# Nanobody substitutions against an endonuclease from *Desulfosarcina widdelii*

The target is an endonuclease from *Desulfosarcina widdelii*, and the binder is a nanobody. Residues are numbered sequentially along each chain as shown.

Target: MSKLEKNWVVYLVRCSDHSLYCGISSDLEKRLECHNQGTGAKYTRSRRPVKLLAASAGMTKSDALKLEYRIKQTPADKKLSVLENLGQDVCRPD

Starting nanobody: QVQLQESGGGLVQPGGSLRLSCAASGSTSNILDSGWYRQVPGKERELVATISRRGVTDFADSARGRFTISRGNAKNTVYLQMNNLKPEDTAVYYCWSNVYRGLYLATWGQGTQVTVSS

The two are predicted to dock like this:
């Protein structure tokens, strides 16, 4: 997969225990299905169902990793707003 | 833009059934996945059920085995079938869909009241 392709998103889910999980994916739909089928991350397997709170517009994998790192360093009560502010497509459809 | 409208709530006796519907209109091709939350006043919202575009589902433990969730693919409607209802199922039920608008965010219906009492 090309490092210059903008098909990666950063996403934030709320787990059944109300905790947050942040990840990146190039196929968000499949990734969410995996989480809720118990074939996703180890963290979410025991905390199903999960609900997507937000996911960014597409970006390069490098940019997605940088944003993911920043969100992981962000306090839980601010993670969603940071993702909303930094993850938007420049051309907002309304 | 996507608008969601719930219907099917009401008053039912314990052991009864209700079917909630959530109709989506507008830019529905931008919908990723959908589901239902519920909220009892004074308590945190509880995710009840989720369904992907391809029909992959999951449920909270409180709903598993009693509720089912389905989608009318061409009709942009999500259903929550609730069987063997109990007083603790009393809540406002909200449907939600994750929608692309510059990024993926949830959109919510207005809520429909479900009351289970004898």
């Amino acid at each position: 997969m090309s490092k210059l392709e903008k098909n990666w998103v950063v996403y934030l889910v709320r787990c059944s225990d109300h905790s947050l999980y942040c990840g990146i994916s190039s196929d968000l739909e499949k990734r969410l299905e995996c989480h809720n089928q118990g074939t996703g991350a180890k963290y979410t397997r025991s905390r199903r169902p999960v609900k997507l709170l937000a996911a960014s517009a597409g970006m390069t994998k490098s940019d997605a990793l940088k944003l993911e790192y920043r969100i992981k360093q962000t306090p839980a009560d601010k993670k969603l707003s940071v993702l909303e502010n930094l993850g938007q497509d420049v051309c907002r459809p309304d | 833009q996507v608008q969601l409208q719930e219907s099917g709530g009401g008053l039912v006796q314990p052991g009864g059934s209700l079917r909630l519907s959530c109709a989506a209109s507008g830019s529905t091709s931008n919908i990723l996945d959908s589901g239902w939350y519920r909220q009892v006043p004074g308590k945190e919202r509880e995710l009840v059920a989720t369904i992907s575009r391809r029909g992959v589902t999951d449920f909270a433990d409180s709903a598993r085995g009693r509720f089912t969730i389905s989608r009318g693919n061409a009709k942009n409607t999500v259903y929550l079938q609730m069987n063997n209802l109990k007083p603790e199922d009393t809540a406002v039920y909200y449907c939600w869909s994750n929608v692309y608008r510059g990024l993926y965010l949830a959109t919510w219906g207005q809520g429909t009241q479900v009351t289970v009492s004898s």

Every structure here, and every verdict on binding, comes from computation; nothing has been measured in the laboratory.

## CDR3 and CDR1 near Leu28

Q: The baseline is, for now, the starting nanobody. Categorise Y104W, in CDR3, by its predicted effect: affinity-enhancing, affinity-reducing, or affinity-neutral.

A: Affinity-enhancing, by a large predicted margin, so Y104W joins the baseline. Tyr104 of the binder lies against target Leu28 and Ala55, and its backbone pairs with the backbone of Ala55. Trp104 keeps all of these contacts. The gain may come from the larger aromatic surface that tryptophan offers to the same nonpolar neighbours.

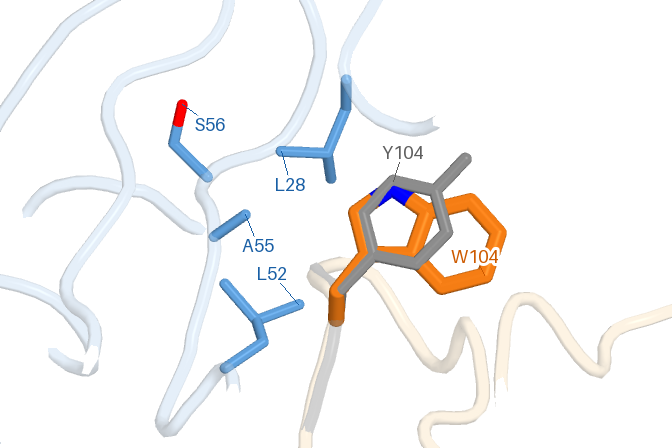
Close-up of Y104W, with the old side chain in gray, the new one in orange and target residues, including Leu28 and Ala55, in blue. Only one of the repeated predictions is pictured each time, with dashes for its possible hydrogen bonds; the text counts only contacts that most of the models share.

Q: What is the predicted net effect on binding when the baseline, now carrying Trp104, is altered in CDR1 to give the L32G mutant?

A: A large net loss in predicted binding, and the baseline stays as it was. Binder Leu32 rests on target Leu28 and Glu29. With Gly32 the model no longer settles on a reliable placement, so there are no new contacts to read. A likely reason is that glycine has no side chain to fill the space leucine occupied.

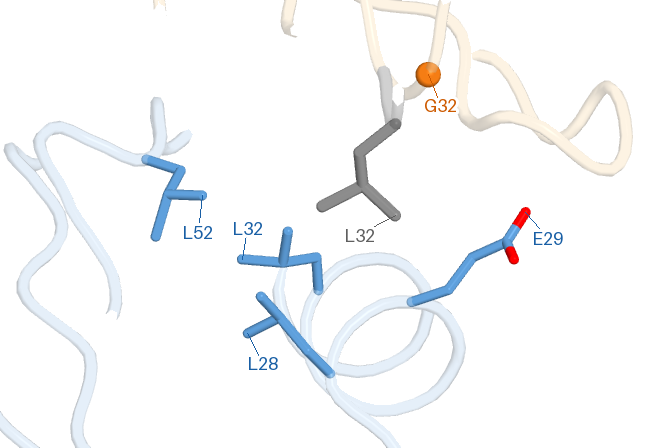
Close-up of L32G, laid onto the earlier design's pose, with target residues Leu28, Glu29, Leu32 and Leu52.

## CDR2 and CDR3 across Glu33, Leu52 and Asp89

Q: Kindly say what you would expect the pair S52V (CDR2) and N98F (CDR3) to do to the predicted strength of binding, if anything.

A: Weaken it greatly, according to the prediction; neither substitution is kept. In the baseline, Ser52 hydrogen-bonds to target Glu33, while Asn98 hydrogen-bonds to Lys51 and sits against Leu52. The mutant gets no dependable pose. Both substitutions replace a polar side chain with a nonpolar one, which may cost those hydrogen bonds, but the pair cannot show which change matters more.

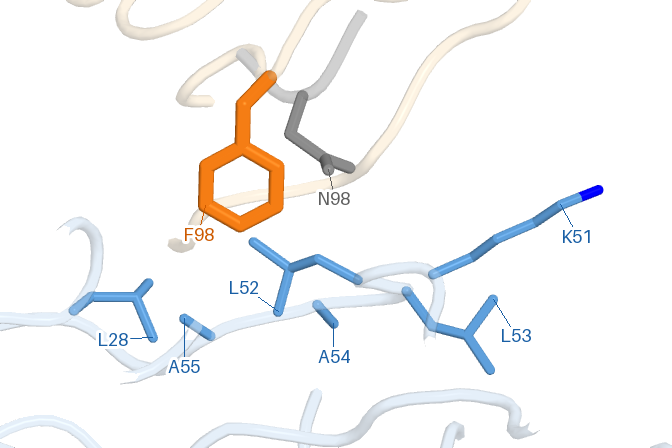
Close-up of N98F, with target residues including Lys51, Leu52 and Leu53.

Q: Is the CDR3 double mutant R101G, G102Y something I'd regret ordering, going by predicted binding?

A: Probably; predicted binding gets much worse, and the baseline is unchanged. Arg101 has no lasting contact with the target, whereas Gly102 pairs backbone to backbone with target Asp89. The model finds no trustworthy pose for the mutant. Tyrosine's bulk at 102 may not suit a spot where glycine's backbone does the work, though the simultaneous change at 101 leaves this unproven.

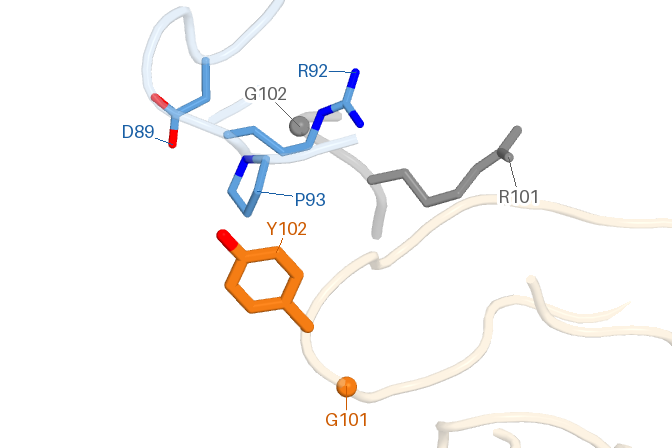
Close-up of R101G and G102Y, laid onto the earlier design's pose, with target residues Asp89, Arg92 and Pro93.

Q: Categorise R101W, a single CDR3 substitution: affinity-enhancing, affinity-reducing, or affinity-neutral, as predicted?

A: Affinity-reducing, with a large predicted drop, so Arg101 stays. Yet Trp101 gains contacts that Arg101 lacked: it lies against target Arg92, Pro93 and Asp94 and hydrogen-bonds to Arg92 and Pro93. Elsewhere, Asn98 trades its hydrogen bond to Lys51 for one to the backbone of Leu52, and Tyr100 leaves Ala57. These contacts do not explain so large a loss. More contact is not always better.

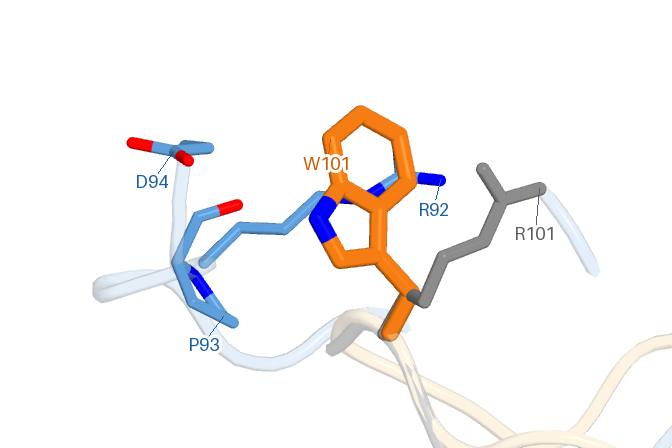
Close-up of R101W, with target residues Arg92, Pro93 and Asp94.

## CDR1 at Leu28, CDR3 at Lys51

Q: What is the predicted net effect on binding when the baseline is altered in CDR1 to give the L32V mutant?

A: A large net loss in predicted binding; the baseline keeps Leu32. Valine is nonpolar, like the leucine that touches target Leu28 and Glu29, but it is smaller. Again no firm pose emerges. Together with L32G, this suggests that side-chain size counts here, as well as greasiness.

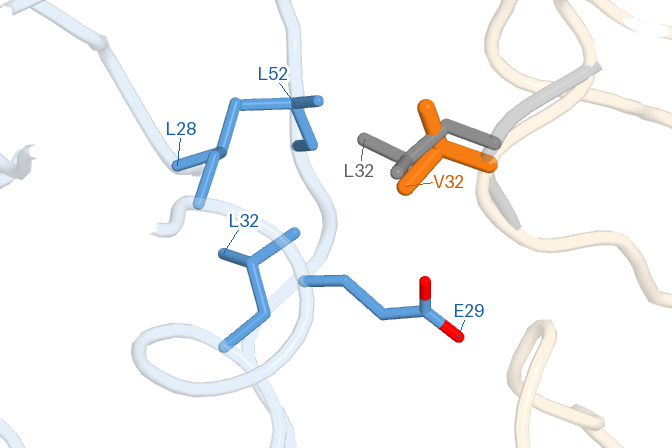
Close-up of L32V, with target residues Leu28, Glu29, Leu32 and Leu52.

Q: Kindly say what you would expect A106E, late in CDR3, to do to the predicted strength of binding, if anything.

A: Strengthen it, according to the prediction, and A106E joins the baseline. Ala106 makes only marginal contact with target Lys51 and Leu53; Glu106 forms a salt bridge with Lys51. That pairing of opposite charges is the likeliest source of the gain. Binder Arg54 also picks up a salt bridge with Glu29, and Asn98 now hydrogen-bonds to the backbone of Leu52 instead of to Lys51. Contacts from Tyr100 to Ala57 and from Leu105 to Ala54 are lost.

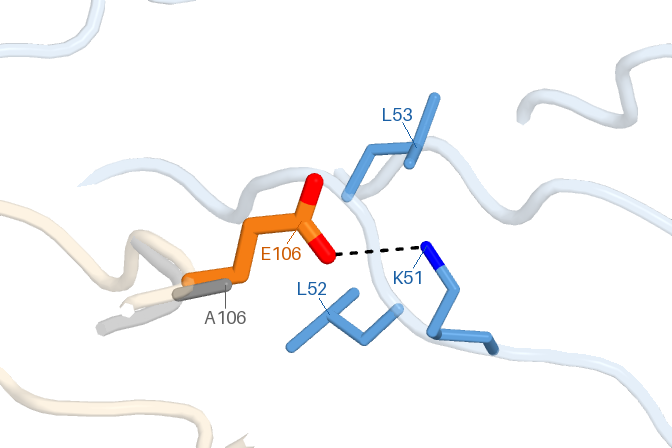
Close-up of A106E, with target residues Lys51, Leu52 and Leu53.

## CDR2 and CDR3 at Asn36, Glu84 and Ala55

Q: Is the double mutant D58S (CDR2), L103M (CDR3) something I'd regret ordering, going by predicted binding?

A: No, predicted binding improves, and both substitutions join the baseline. Asp58 gives up a salt bridge with target Arg48 and its contact with Pro49, while Ser58 still touches Asn36 and hydrogen-bonds to its backbone. Met103 keeps Leu103's contacts with Ser56, Glu84 and Gln88 and adds Ala55, Leu83 and Gly87. Methionine's long, flexible side chain may help, but the two effects are not separated.

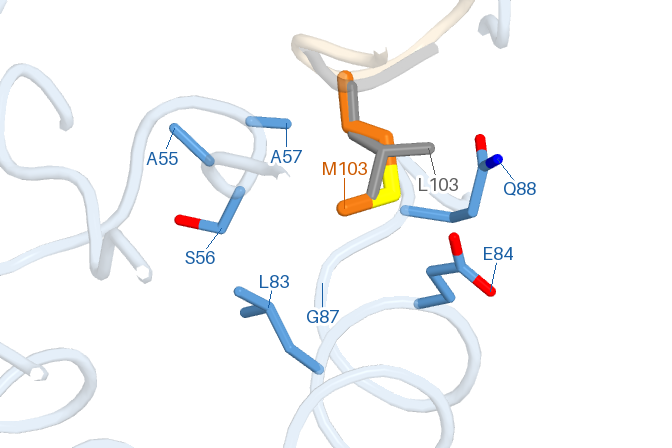
Close-up of L103M, with target residues including Ala55, Leu83, Glu84 and Gln88.

Q: Categorise the CDR3 pair R101K, W104L: affinity-enhancing, affinity-reducing, or affinity-neutral, as predicted?

A: Affinity-reducing, by a large predicted margin; neither is carried forward. Leu104 keeps the backbone pairing and contact with target Ala55, but swaps Leu28 for Leu52. Lys101, like Arg101, has little to do with the target. Also missing are Arg54's contacts with Glu29 and Gly102's backbone pairing with Asp89. Losing tryptophan's broad aromatic surface is a plausible cause, though the pair leaves it unisolated.

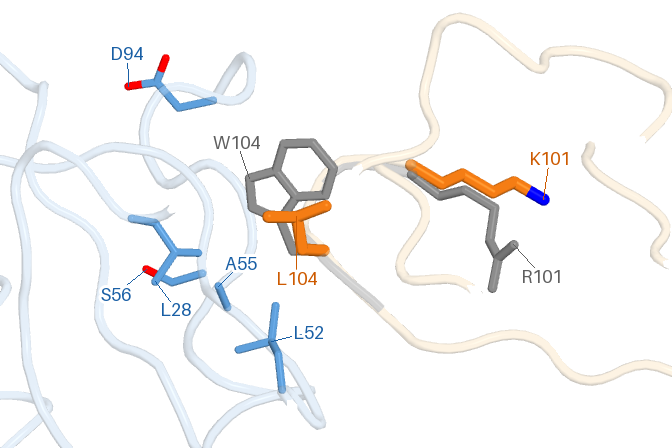
Close-up of R101K and W104L, with target residues including Leu28, Leu52 and Ala55.

## CDR2 at the helix acids, CDR3 at the strand

Q: What is the predicted net effect on binding when the baseline is altered in CDR2 to give the R54L mutant?

A: A net loss in predicted binding, and Arg54 stays. Arg54 forms salt bridges with two target acids, Glu29 and Glu33. Leu54 still touches Glu29 but, being uncharged, can form neither bridge, which probably accounts for the loss. A new contact between binder Trp108 and Lys51 does not make up for it.

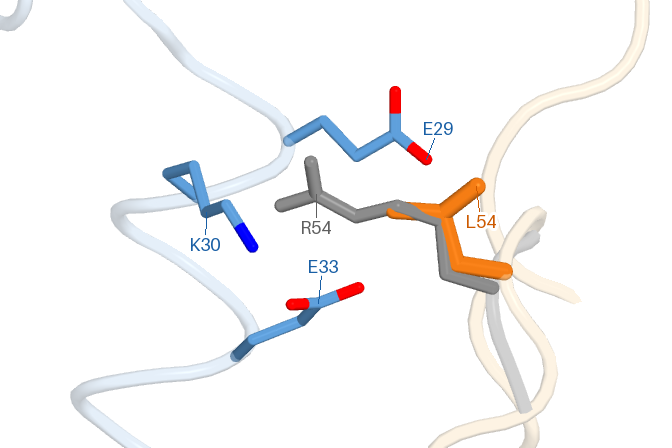
Close-up of R54L, with target residues Glu29, Lys30 and Glu33.

Q: Kindly say what you would expect the pair S58A (CDR2) and N98M (CDR3) to do to the predicted strength of binding, if anything.

A: Next to nothing, according to the prediction, so the baseline keeps Ser58 and Asn98. Ala58 still touches target Asn36 but loses the hydrogen bond to its backbone. Met98 gives up the hydrogen bond to Leu52's backbone and lies on both Leu52 and Leu53. Arg53 and Arg54 gain backbone hydrogen bonds to Glu29, while Glu44 and Leu47 lose some packing. Gains and losses may simply offset each other.

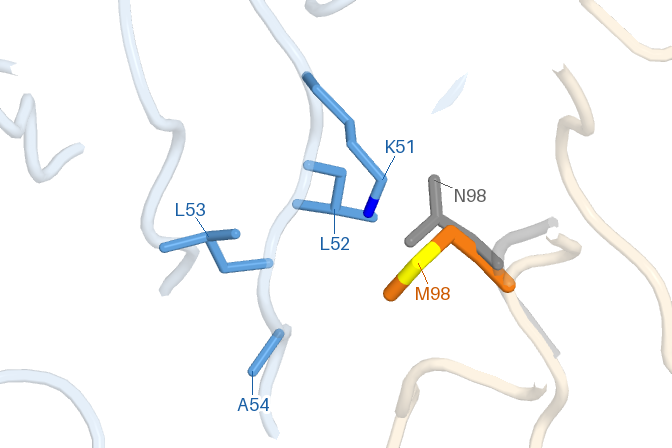
Close-up of N98M, with target residues Lys51, Leu52, Leu53 and Ala54.

Q: Is Y100V, in CDR3, something I'd regret ordering, going by predicted binding?

A: Probably; predicted binding gets much worse, and Tyr100 is retained. Tyr100 has only slight contact with target Ala57 and Asp89, and Val100 has none that lasts. That alone hardly explains the size of the drop. However, the whole pose shifts: Leu32 leaves Leu28 and Arg54 leaves Glu29, while Trp104 moves onto Glu29, Leu32 and Leu52. Tyr100 may matter more for how the binder sits than for what it touches.

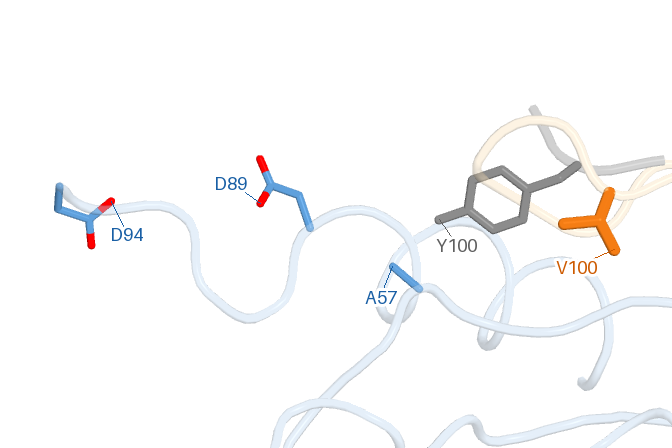
Close-up of Y100V, with target residues Ala57, Asp89 and Asp94.

Q: Categorise the pair R54H (CDR2), G102F (CDR3): affinity-enhancing, affinity-reducing, or affinity-neutral, as predicted?

A: Affinity-reducing, with a large predicted drop; the baseline is unchanged. His54 hydrogen-bonds to target Glu33 but loses Glu29 and both salt bridges. Phe102 loses the backbone pairing with Asp89 and only grazes Gln88. The pose shifts too, costing contacts made by Leu32, Asn98 and Met103. Weaker charge pairing at 54 and added bulk at 102 could both contribute, in shares that cannot be told apart.

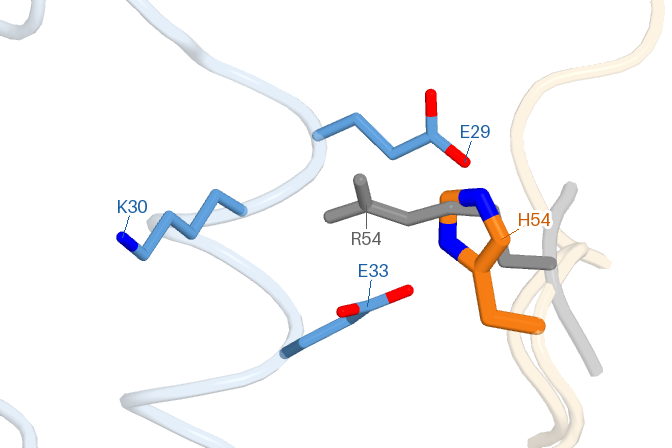
Close-up of R54H, with target residues Glu29, Lys30 and Glu33.

## The edge of CDR2, then CDR1 and CDR3

Q: What is the predicted net effect on binding when the baseline is altered at the edge of CDR2 to give the F59L mutant?

A: No real net effect is predicted, and Phe59 stays. Both Phe59 and Leu59 make only fleeting contact with target Pro49. With so little at stake in the interface, exchanging one nonpolar side chain for another plausibly changes little.

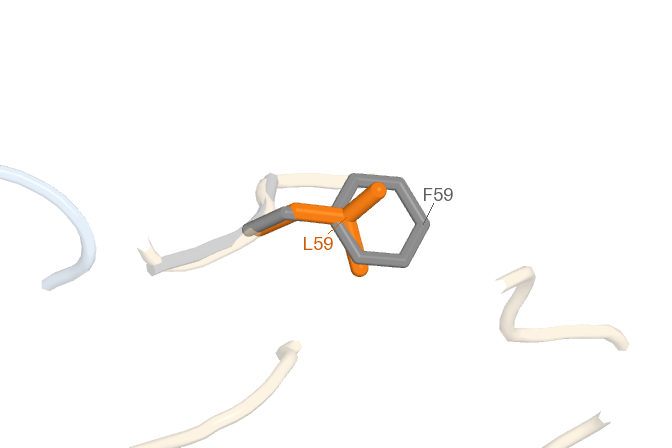
Close-up of F59L, where no target residue is close enough to be drawn.

Q: Kindly say what you would expect the pair D33Y (CDR1) and M103F (CDR3) to do to the predicted strength of binding, if anything.

A: Weaken it greatly, according to the prediction; neither is kept. Tyr33 adds contacts with target Glu29 and Glu33 to Asp33's contact with Leu32. Phe103, however, loses Ala55, Leu83 and Gly87, and Arg54 loses its salt bridge with Glu29. Phenylalanine's stiffer ring may follow this surface less well than methionine, but the blame cannot be divided between the two.

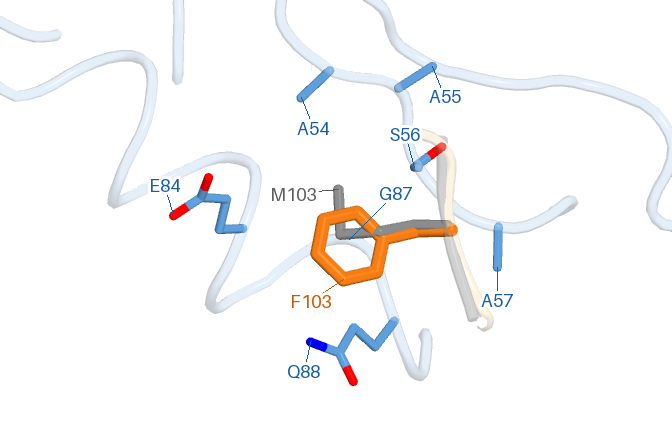
Close-up of M103F, with target residues including Ala55, Ser56, Glu84 and Gln88.

Q: Is E106W, in CDR3, something I'd regret ordering, going by predicted binding?

A: Probably; predicted binding gets much worse, so Glu106 remains. Glu106 holds target Lys51 through a salt bridge. Tryptophan has no negative charge with which to replace it, and is far bulkier; either could be the problem. The model offers no convincing pose to decide.

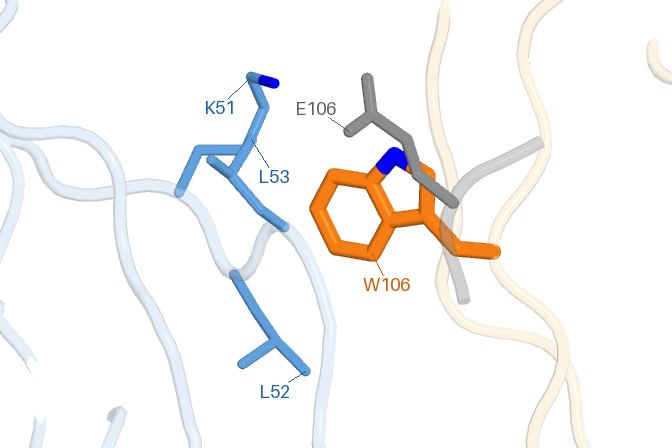
Close-up of E106W, laid onto the earlier design's pose, with target residues Lys51, Leu52 and Leu53.

Q: Categorise R54Y, in CDR2: affinity-enhancing, affinity-reducing, or affinity-neutral, as predicted?

A: Affinity-reducing, by a clear predicted margin, and the baseline keeps Arg54. Tyr54 still lies against target Glu29 but loses the salt bridges with Glu29 and Glu33, just as Leu54 does. An aromatic ring seems no better than a leucine at replacing the positive charge.

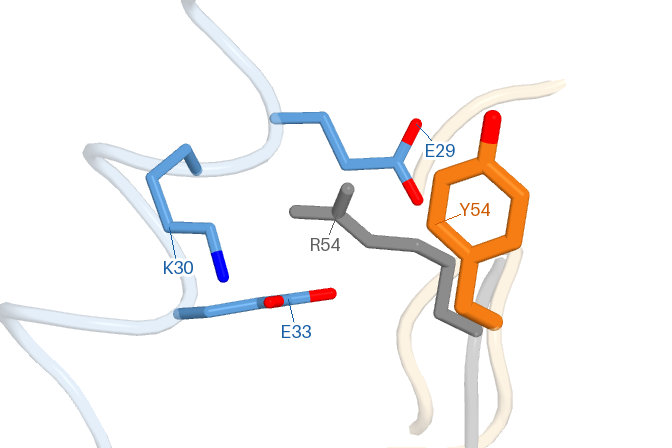
Close-up of R54Y, with target residues Glu29, Lys30 and Glu33.

## What this target wants from a binder

The best design overall is the last baseline, which carries Y104W, A106E, D58S and L103M. It is predicted to bind far more strongly than the starting nanobody.

Final nanobody: QVQLQESGGGLVQPGGSLRLSCAASGSTSNILDSGWYRQVPGKERELVATISRRGVTSFADSARGRFTISRGNAKNTVYLQMNNLKPEDTAVYYCWSNVYRGMWLETWGQGTQVTVSS

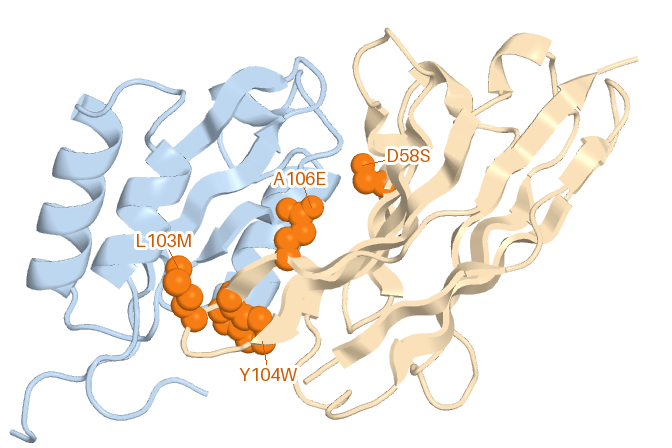
The whole final complex, with the target in pale blue, the binder in pale orange and the side chains that differ from the start as orange spheres.

The predictions favor large nonpolar side chains facing Leu28 and Ala55. Leucine is preferred at binder position 32, where both smaller residues fail, and tryptophan at 104, where it outdoes tyrosine. Leucine at 104 also fares badly, though only tested alongside R101K.

They favor charges that answer the target's own. Arg54 suits Glu29 and Glu33, and neither leucine nor tyrosine replaces it. Glu106 suits Lys51, where alanine does less and tryptophan does badly.

In CDR3, the predictions favor keeping Tyr100, Arg101 and Gly102, although 102 was only ever changed together with another position. Met103 looks useful against Ala55, Leu83 and Glu84, but it arrived with Ser58, so its own share is unknown. Position 59 tolerates leucine, and positions 58 and 98 appear to tolerate alanine and methionine together.

What to avoid, on these predictions, is trimming Leu32, removing the charge at 54 or 106, adding bulk at 102, or trusting new contacts for their own sake, as Trp101 shows.